# Nanobody substitutions against a Knr4/Smi1-like protein

The target was a bacterial Knr4/Smi1-like domain-containing protein, possibly a single domain of the full chain. The modelled site consisted mostly of helices and loops, where hydrophobic side chains lay among several acidic ones.

Target sequence: MLSSKVIEFCQGKGWWHENVPKEYEEALKKLNIDLQSDFAQFYLHADDGPTFYSRHQEIYQICWVMENTVYLEDMTVAQLTLGLPEAYIPLDSFEGEGGFFYNRQTGEVVLVELGESIELFLNGESRPEWPDFNTFLEWYFELKEEKAI

Starting nanobody (VHH): EVQLVESGGGVVQPGRSLRLSCAASGFAFKYYLMHWVRQAPGKGLEWIGNIIGGDITDYNPSLKSLVTISRDDSTNTLYLQMNSLRAEDTAIYYCARHGFGISQSGHVLDRFDSWGKGTLVTVSS

This is the structural model for those sequences.
Amino acid sequence: MLSSKVIEFCQGKGWWHENVPKEYEEALKKLNIDLQSDFAQFYLHADDGPTFYSRHQEIYQICWVMENTVYLEDMTVAQLTLGLPEAYIPLDSFEGEGGFFYNRQTGEVVLVELGESIELFLNGESRPEWPDFNTFLEWYFELKEEKAI
Amino acid sequence: EVQLVESGGGVVQPGRSLRLSCAASGFAFKYYLMHWVRQAPGKGLEWIGNIIGGDITDYNPSLKSLVTISRDDSTNTLYLQMNSLRAEDTAIYYCARHGFGISQSGHVLDRFDSWGKGTLVTVSS
Repeated sequence: MLSSKVIEFCQGKGWWHENVPKEYEEALKKLNIDLQSDFAQFYLHADDGPTFYSRHQEIYQICWVMENTVYLEDMTVAQLTLGLPEAYIPLDSFEGEGGFFYNRQTGEVVLVELGESIELFLNGESRPEWPDFNTFLEWYFELKEEKAI
Repeated sequence: EVQLVESGGGVVQPGRSLRLSCAASGFAFKYYLMHWVRQAPGKGLEWIGNIIGGDITDYNPSLKSLVTISRDDSTNTLYLQMNSLRAEDTAIYYCARHGFGISQSGHVLDRFDSWGKGTLVTVSS
């Protein structure tokens, strides 16, 4: 279930849309994404154009990218060149020799950075920074706990 | 700074073999898909082939029997071995780095984010 903090944030920005484009559903099906997942709920409903921007960093609106680019071919190249299992898909353009990847099987998000960091990850010697997509989005959009009174 | 520097070009007789090198610097070479491309005089760019990892190659079908691409990640060097050279193999030969960004075009040449200056091979008697 997608985080209520994320939903409220998107609504406050005017990014949240109740009507889901069929093209966006088809894009997620081509990516083998469970349409009931928090990942799918975000990308089906949240839309600010081709990307979202936070923390000086863009991430894709992945459904838009699927419809308007050759994302599937570029995904395959990234997986093969980086040695990543096919479950990991890119969430951004890998600018600065690093980028975010989502694991379609586990729901985790990892930051992949070239050099020692990726080697430790591939050897199983480091852990994903975000155990699920909700945790990643709350971090990425800088969403804080509101103080209780 | 990303740099790709080709070498090994020159004048060579028909039927001979030649090995070109591409020295890479300024980036983590082992993690990139690398390509060879050539341009004959008055012609467009022609993709030769690529290599991913240490040993996974793909080639232009028209050149497959004549070329071999290899790489040495310990020295950051890409190689193109060419055999049985013909006059039509006269061209400027480039190495190129495949970017990780996404492309709106399926055209392979649009995916390269860095190019070398090229090395001229002239096949002449």

Every structure and binding outcome here came from prediction, with nothing measured. Residues are numbered sequentially along each chain, not by an antibody scheme. Each candidate carried one substitution and was compared with the template, the best design up to that point.

## L33I

Binder L33, in CDR1, rested against V77 on a target helix. Isoleucine in its place was predicted to weaken binding, and the starting design remained the template.

I33 kept V77 and reached target T81, but binder F100 lost its contact with T81, and binder R111 no longer lay against target E73. Branching closer to the backbone may have disturbed the neighbouring side chains.

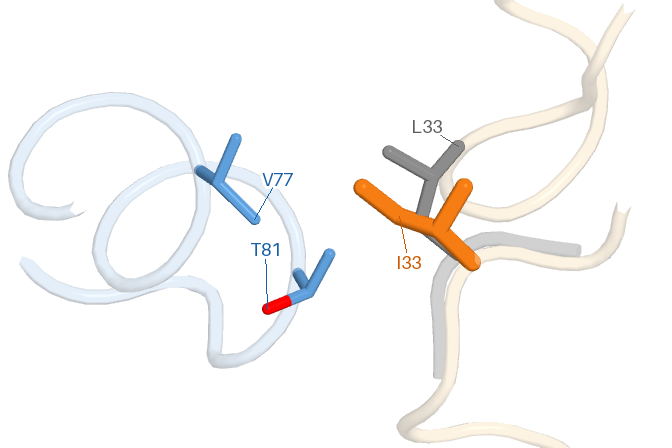
L33I beside target V77 and T81, with the old side chain gray, the new one orange and target residues blue. Throughout, dashed lines are the polar contacts of just the one model drawn; the text goes by what most predictions agree on, which may be fewer bonds.

## Q104S

Binder Q104, in CDR3, only grazed target N68, T69 and V70. With serine, predicted binding was essentially unchanged, so the template kept glutamine.

S104 still brushed N68 and T69. The longer amide side chain apparently contributed little.

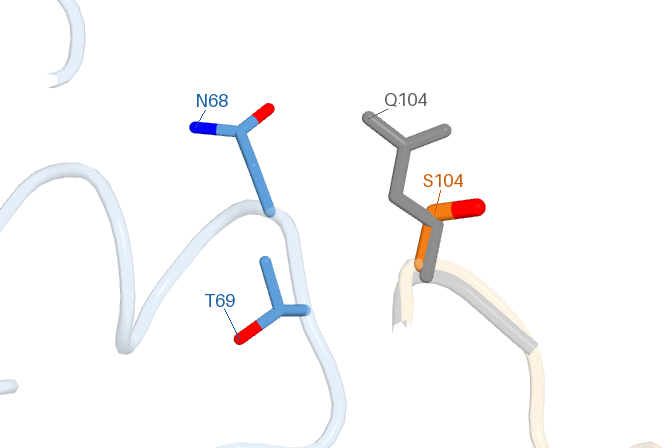
Q104S with target N68 and T69.

## I52T

In CDR2, binder I52 leaned on the target's helical L80 and T81. The threonine candidate was predicted to bind more weakly and was set aside.

T52 made no lasting contact with the target, although binder Y31 gained packing against target E119. Threonine is also branched, but it was probably too short and polar to cover the same surface.

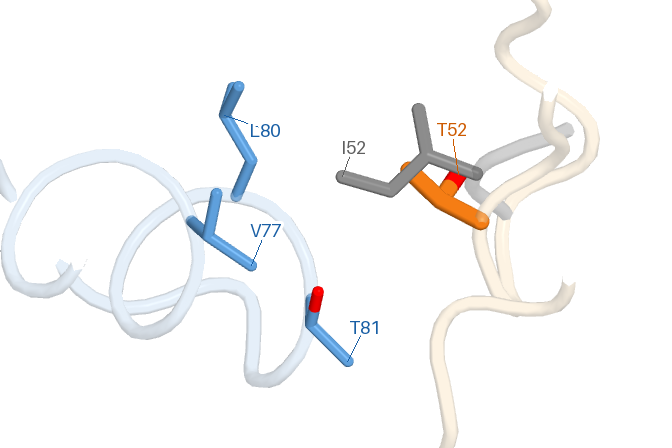
I52T with target V77, L80 and T81.

## L33D

Aspartate replaced binder L33, the leucine against target V77. Predicted binding was much weaker, and leucine stayed.

The candidate could not be placed reliably on the target, so its contacts were unknown. A plausible cause was the cost of stripping water from a carboxylate beside a valine, at a site that was already acidic.

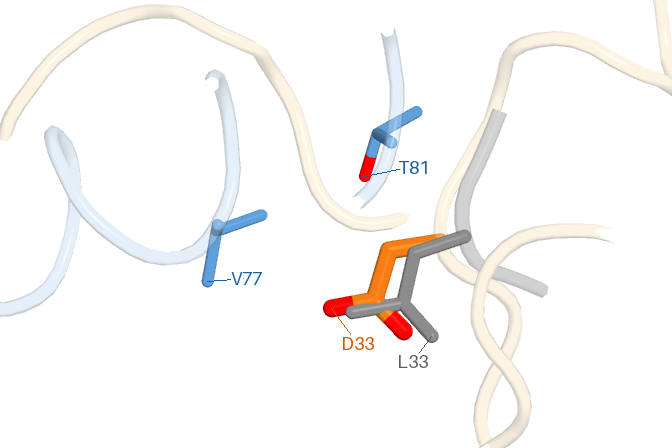
L33D with target V77 and T81.

## Y31W

Binder Y31, in CDR1, lay against target L114 and I118 and hydrogen-bonded to E119 and the backbone of G115. Tryptophan was predicted to strengthen binding, and this candidate became the template.

W31 gave up those hydrogen bonds but spread across target L82, L114, I118, E119 and L122. Elsewhere, binder R111 lost its packing against target E73. Broader coverage of a mostly hydrophobic patch by the indole ring seemed to outweigh these losses.

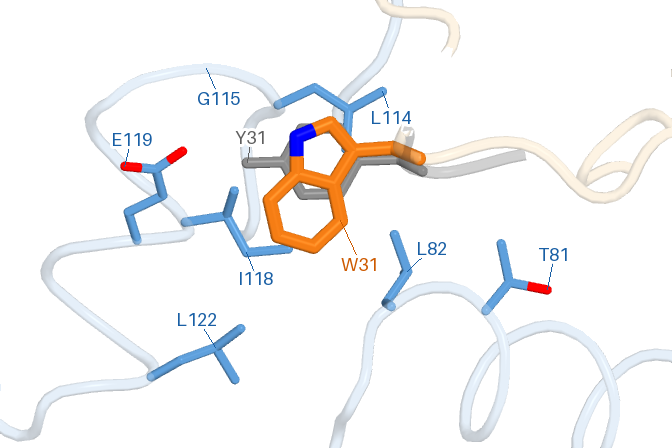
Y31W among target L82, L114, G115, I118, E119 and L122.

## I102V

In the W31 template, binder I102 of CDR3 sat among target Y60, V65, T69, Y71 and D74. With valine there, the nanobody was predicted to bind more tightly, and the substitution was carried forward.

V102 touched the same residues, so the contacts did not explain the gain. A side chain shorter by one carbon may have fitted with less strain.

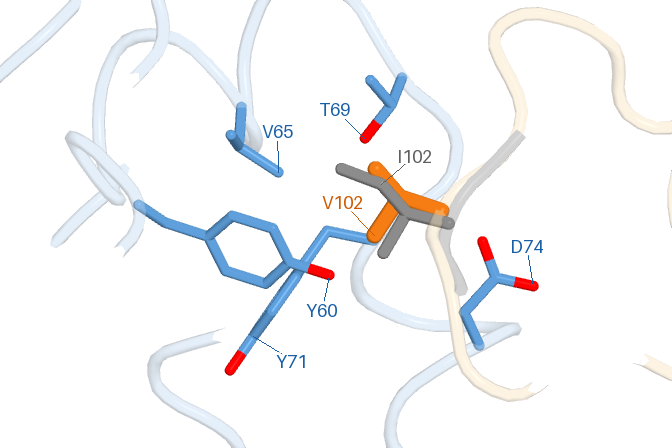
I102V among target Y60, V65, T69, Y71 and D74.

## G101T

Binder G101, also in CDR3, made only glancing contact with target Y60, D74 and S93. Threonine was predicted to weaken binding greatly and was not retained.

T101 skimmed D74 and S93 and no longer touched Y60, a small difference for so large an effect. The loop may have needed glycine's backbone freedom, or lacked room for a branched side chain.

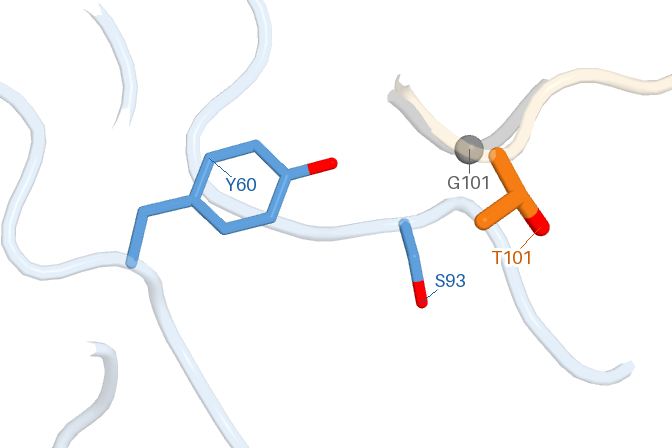
G101T with target Y60 and S93.

## G101I

Isoleucine replaced the same binder glycine near target Y60, D74 and S93. Predicted binding was far weaker, and the template kept G101.

I101 only brushed D74, while neighbouring binder V102 lost target V65 and Y71. Polar and nonpolar replacements both fared badly, which pointed to bulk or backbone geometry as the cause. Both were beta-branched, however, and a small residue such as alanine was not tried.

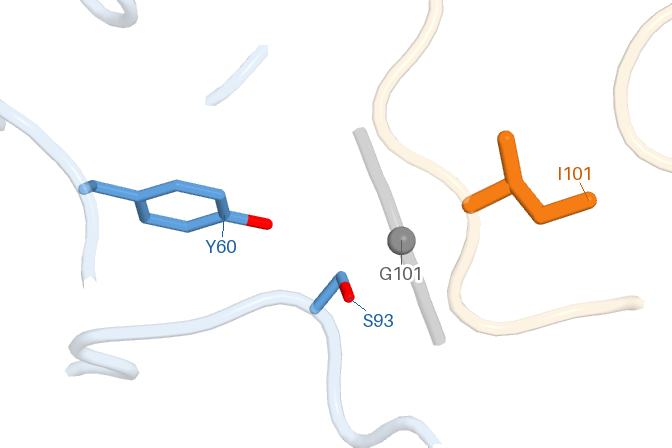
G101I with target Y60 and S93.

## G53K

Binder G53, in CDR2, had no persistent contact with the target. The lysine candidate was predicted to bind more tightly and became the template, now carrying W31, K53 and V102.

K53 only lightly touched target T81 and L82, but binder I52 regained a contact with T81 that had lapsed since the starting design. Lysine may have steadied CDR2, and its positive charge may have suited the acidic target, although no salt bridge appeared.

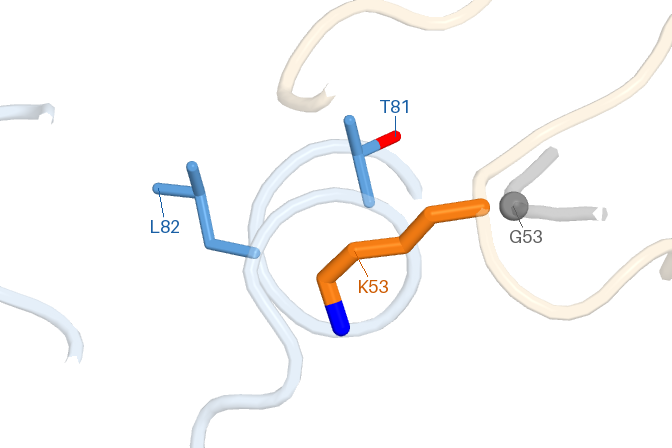
G53K with target T81 and L82.

## W31K

Binder W31 covered target L82, L114, I118, E119 and L122. Substituting lysine made predicted binding much weaker, so tryptophan stayed.

No dependable bound arrangement emerged. Lysine could in principle have paired with E119, but a flexible, charged chain was probably a poor substitute for a broad ring over leucine and isoleucine side chains.

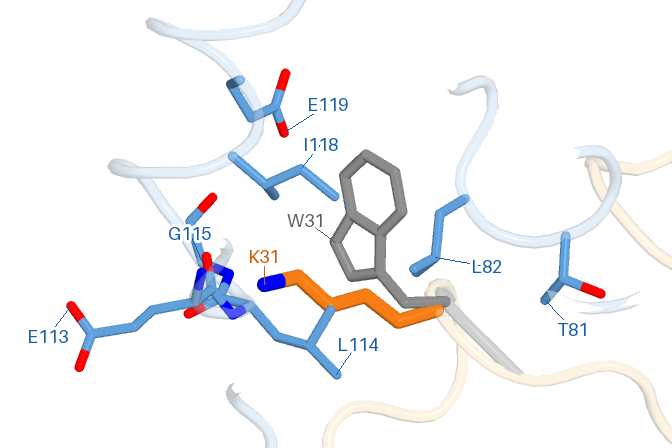
W31K, laid onto the earlier design's pose, with target L82, L114, I118 and E119 among the residues drawn.

## F100L

Binder F100, in CDR3, nestled against the target's helical A78, T81 and L82 and its loop residue F94. The leucine candidate was predicted to bind far more weakly and was dropped.

L100 reached the same residues, while binder I52 lost target T81. Hydrophobic character alone appeared insufficient. The larger, flat ring probably filled the space better and offered an aromatic partner to F94.

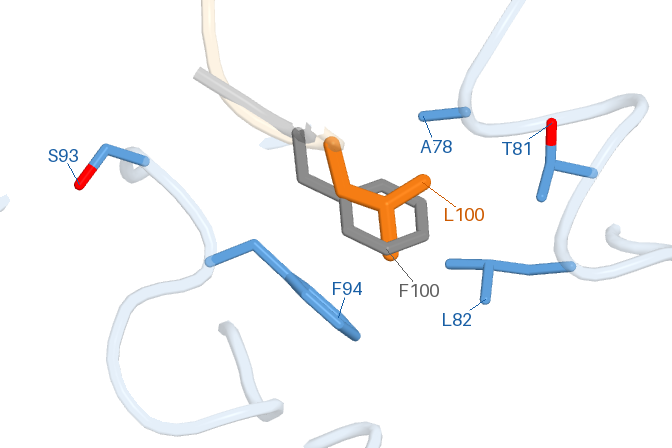
F100L among target A78, T81, L82, S93 and F94.

## K53R

Binder K53 lay at the fringe of target T81 and L82. Arginine left predicted binding about level, and lysine remained in the template.

R53 formed a hydrogen bond to the backbone of L82, which may merely have replaced one to water. Either long, basic residue seemed to serve here.

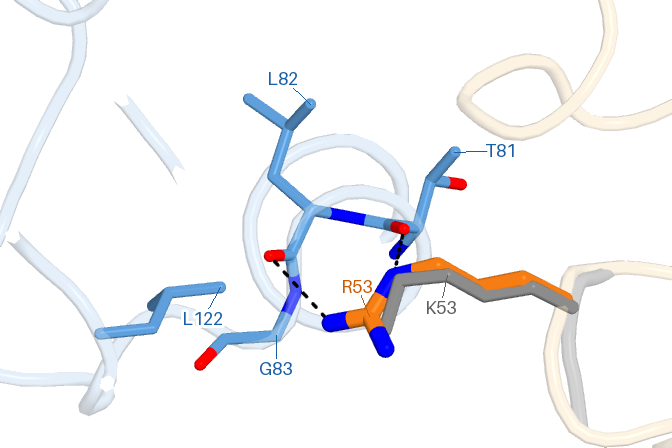
K53R with target T81, L82, G83 and L122.

## S103T

Binder S103, in CDR3, used its backbone to hydrogen-bond with target D74 and the backbone of V70. The threonine candidate was predicted to bind about as tightly as the template and was not adopted.

T103 preserved both bonds and added one from its side chain to D74. The position probably worked mainly through its backbone, which serine and threonine presented equally well.

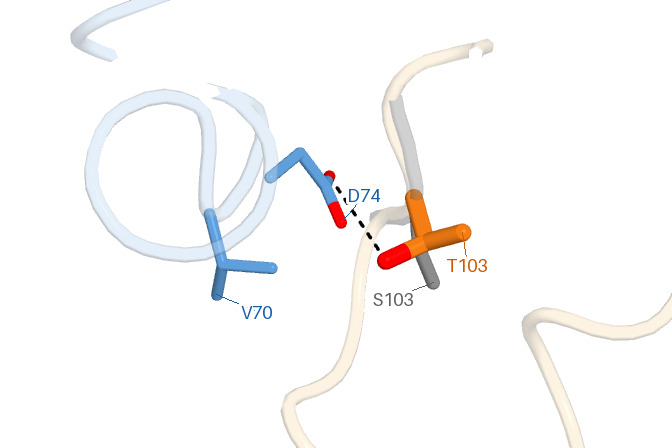
S103T with target V70 and D74.

## K30F

Binder K30, in CDR1, formed a salt bridge with target E119. Phenylalanine made little difference to predicted binding, and the template kept lysine.

F30 found no stable partner on the target. The lost salt bridge was apparently worth little, as is common for charge pairs exposed to water.

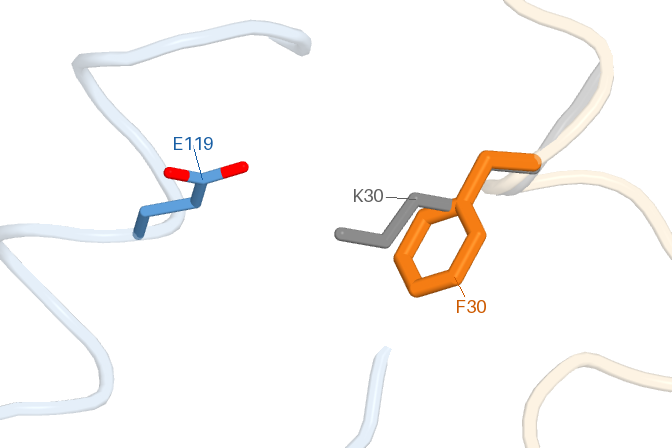
K30F with target E119.

## S105M

Binder S105, in CDR3, made slight contact with target V70. Methionine was predicted to weaken binding, so serine stayed.

M105 settled against target T69 and V70, so the contacts did not account for the decline. Confining a long, flexible side chain against this loop may have cost more than the packing returned.

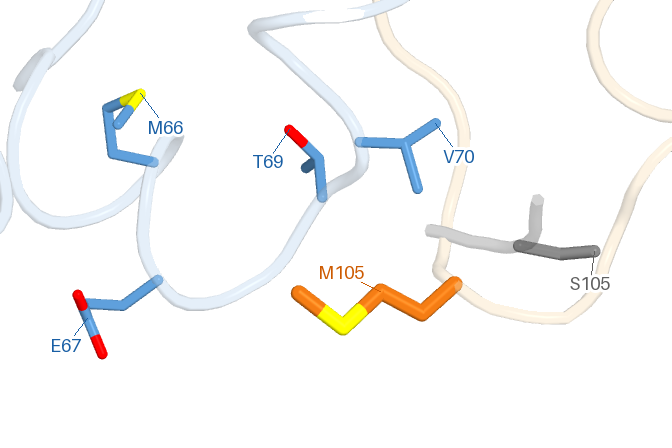
S105M with target M66, E67, T69 and V70.

## Y31W, G53K and I102V together

The best design combined Y31W, G53K and I102V. Its predicted binding was much stronger than that of the starting nanobody, and its interface was modelled with confidence.

Final sequence: EVQLVESGGGVVQPGRSLRLSCAASGFAFKWYLMHWVRQAPGKGLEWIGNIIKGDITDYNPSLKSLVTISRDDSTNTLYLQMNSLRAEDTAIYYCARHGFGVSQSGHVLDRFDSWGKGTLVTVSS

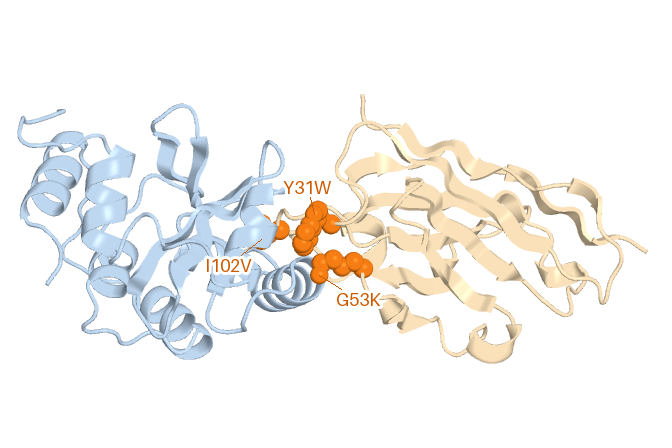
The whole final complex, with the target pale blue, the binder pale orange and the side chains from Y31W, G53K and I102V as orange spheres.

## What the predictions favored

The predictions favored closely fitted hydrophobic side chains at three binder positions. Position 31 did best with tryptophan across target L82, L114, I118 and L122. Position 100 preferred phenylalanine to leucine between the target's A78–L82 stretch and F94. Position 102 preferred valine to isoleucine against target Y60, V65, T69 and Y71, so the larger residue was not always the better one.

Around these, the favored binder kept glycine at 101, isoleucine at 52 and a long, basic residue at 53. Leucine was the best residue tried at 33, although it showed no steady target contact in the final model. The backbone of binder S103 held target V70 and D74, with either serine or threonine tolerated. Binder A28 and Y32 met target E97 and L114, binder H98 lay on target V77, and binder R111 formed salt bridges with target E73 and D74, but the importance of these residues was not tested.

The predictions argued most strongly against lysine at 31, aspartate at 33, branched side chains at 101 and loss of the ring at 100. Isoleucine at 33, threonine at 52 and methionine at 105 were also unfavorable, while positions 30 and 104 tolerated the substitutions tried. Extra hydrogen bonds at 53 and 103 brought no clear benefit, suggesting that predicted binding depended more on hydrophobic fit and loop shape than on added polar contacts.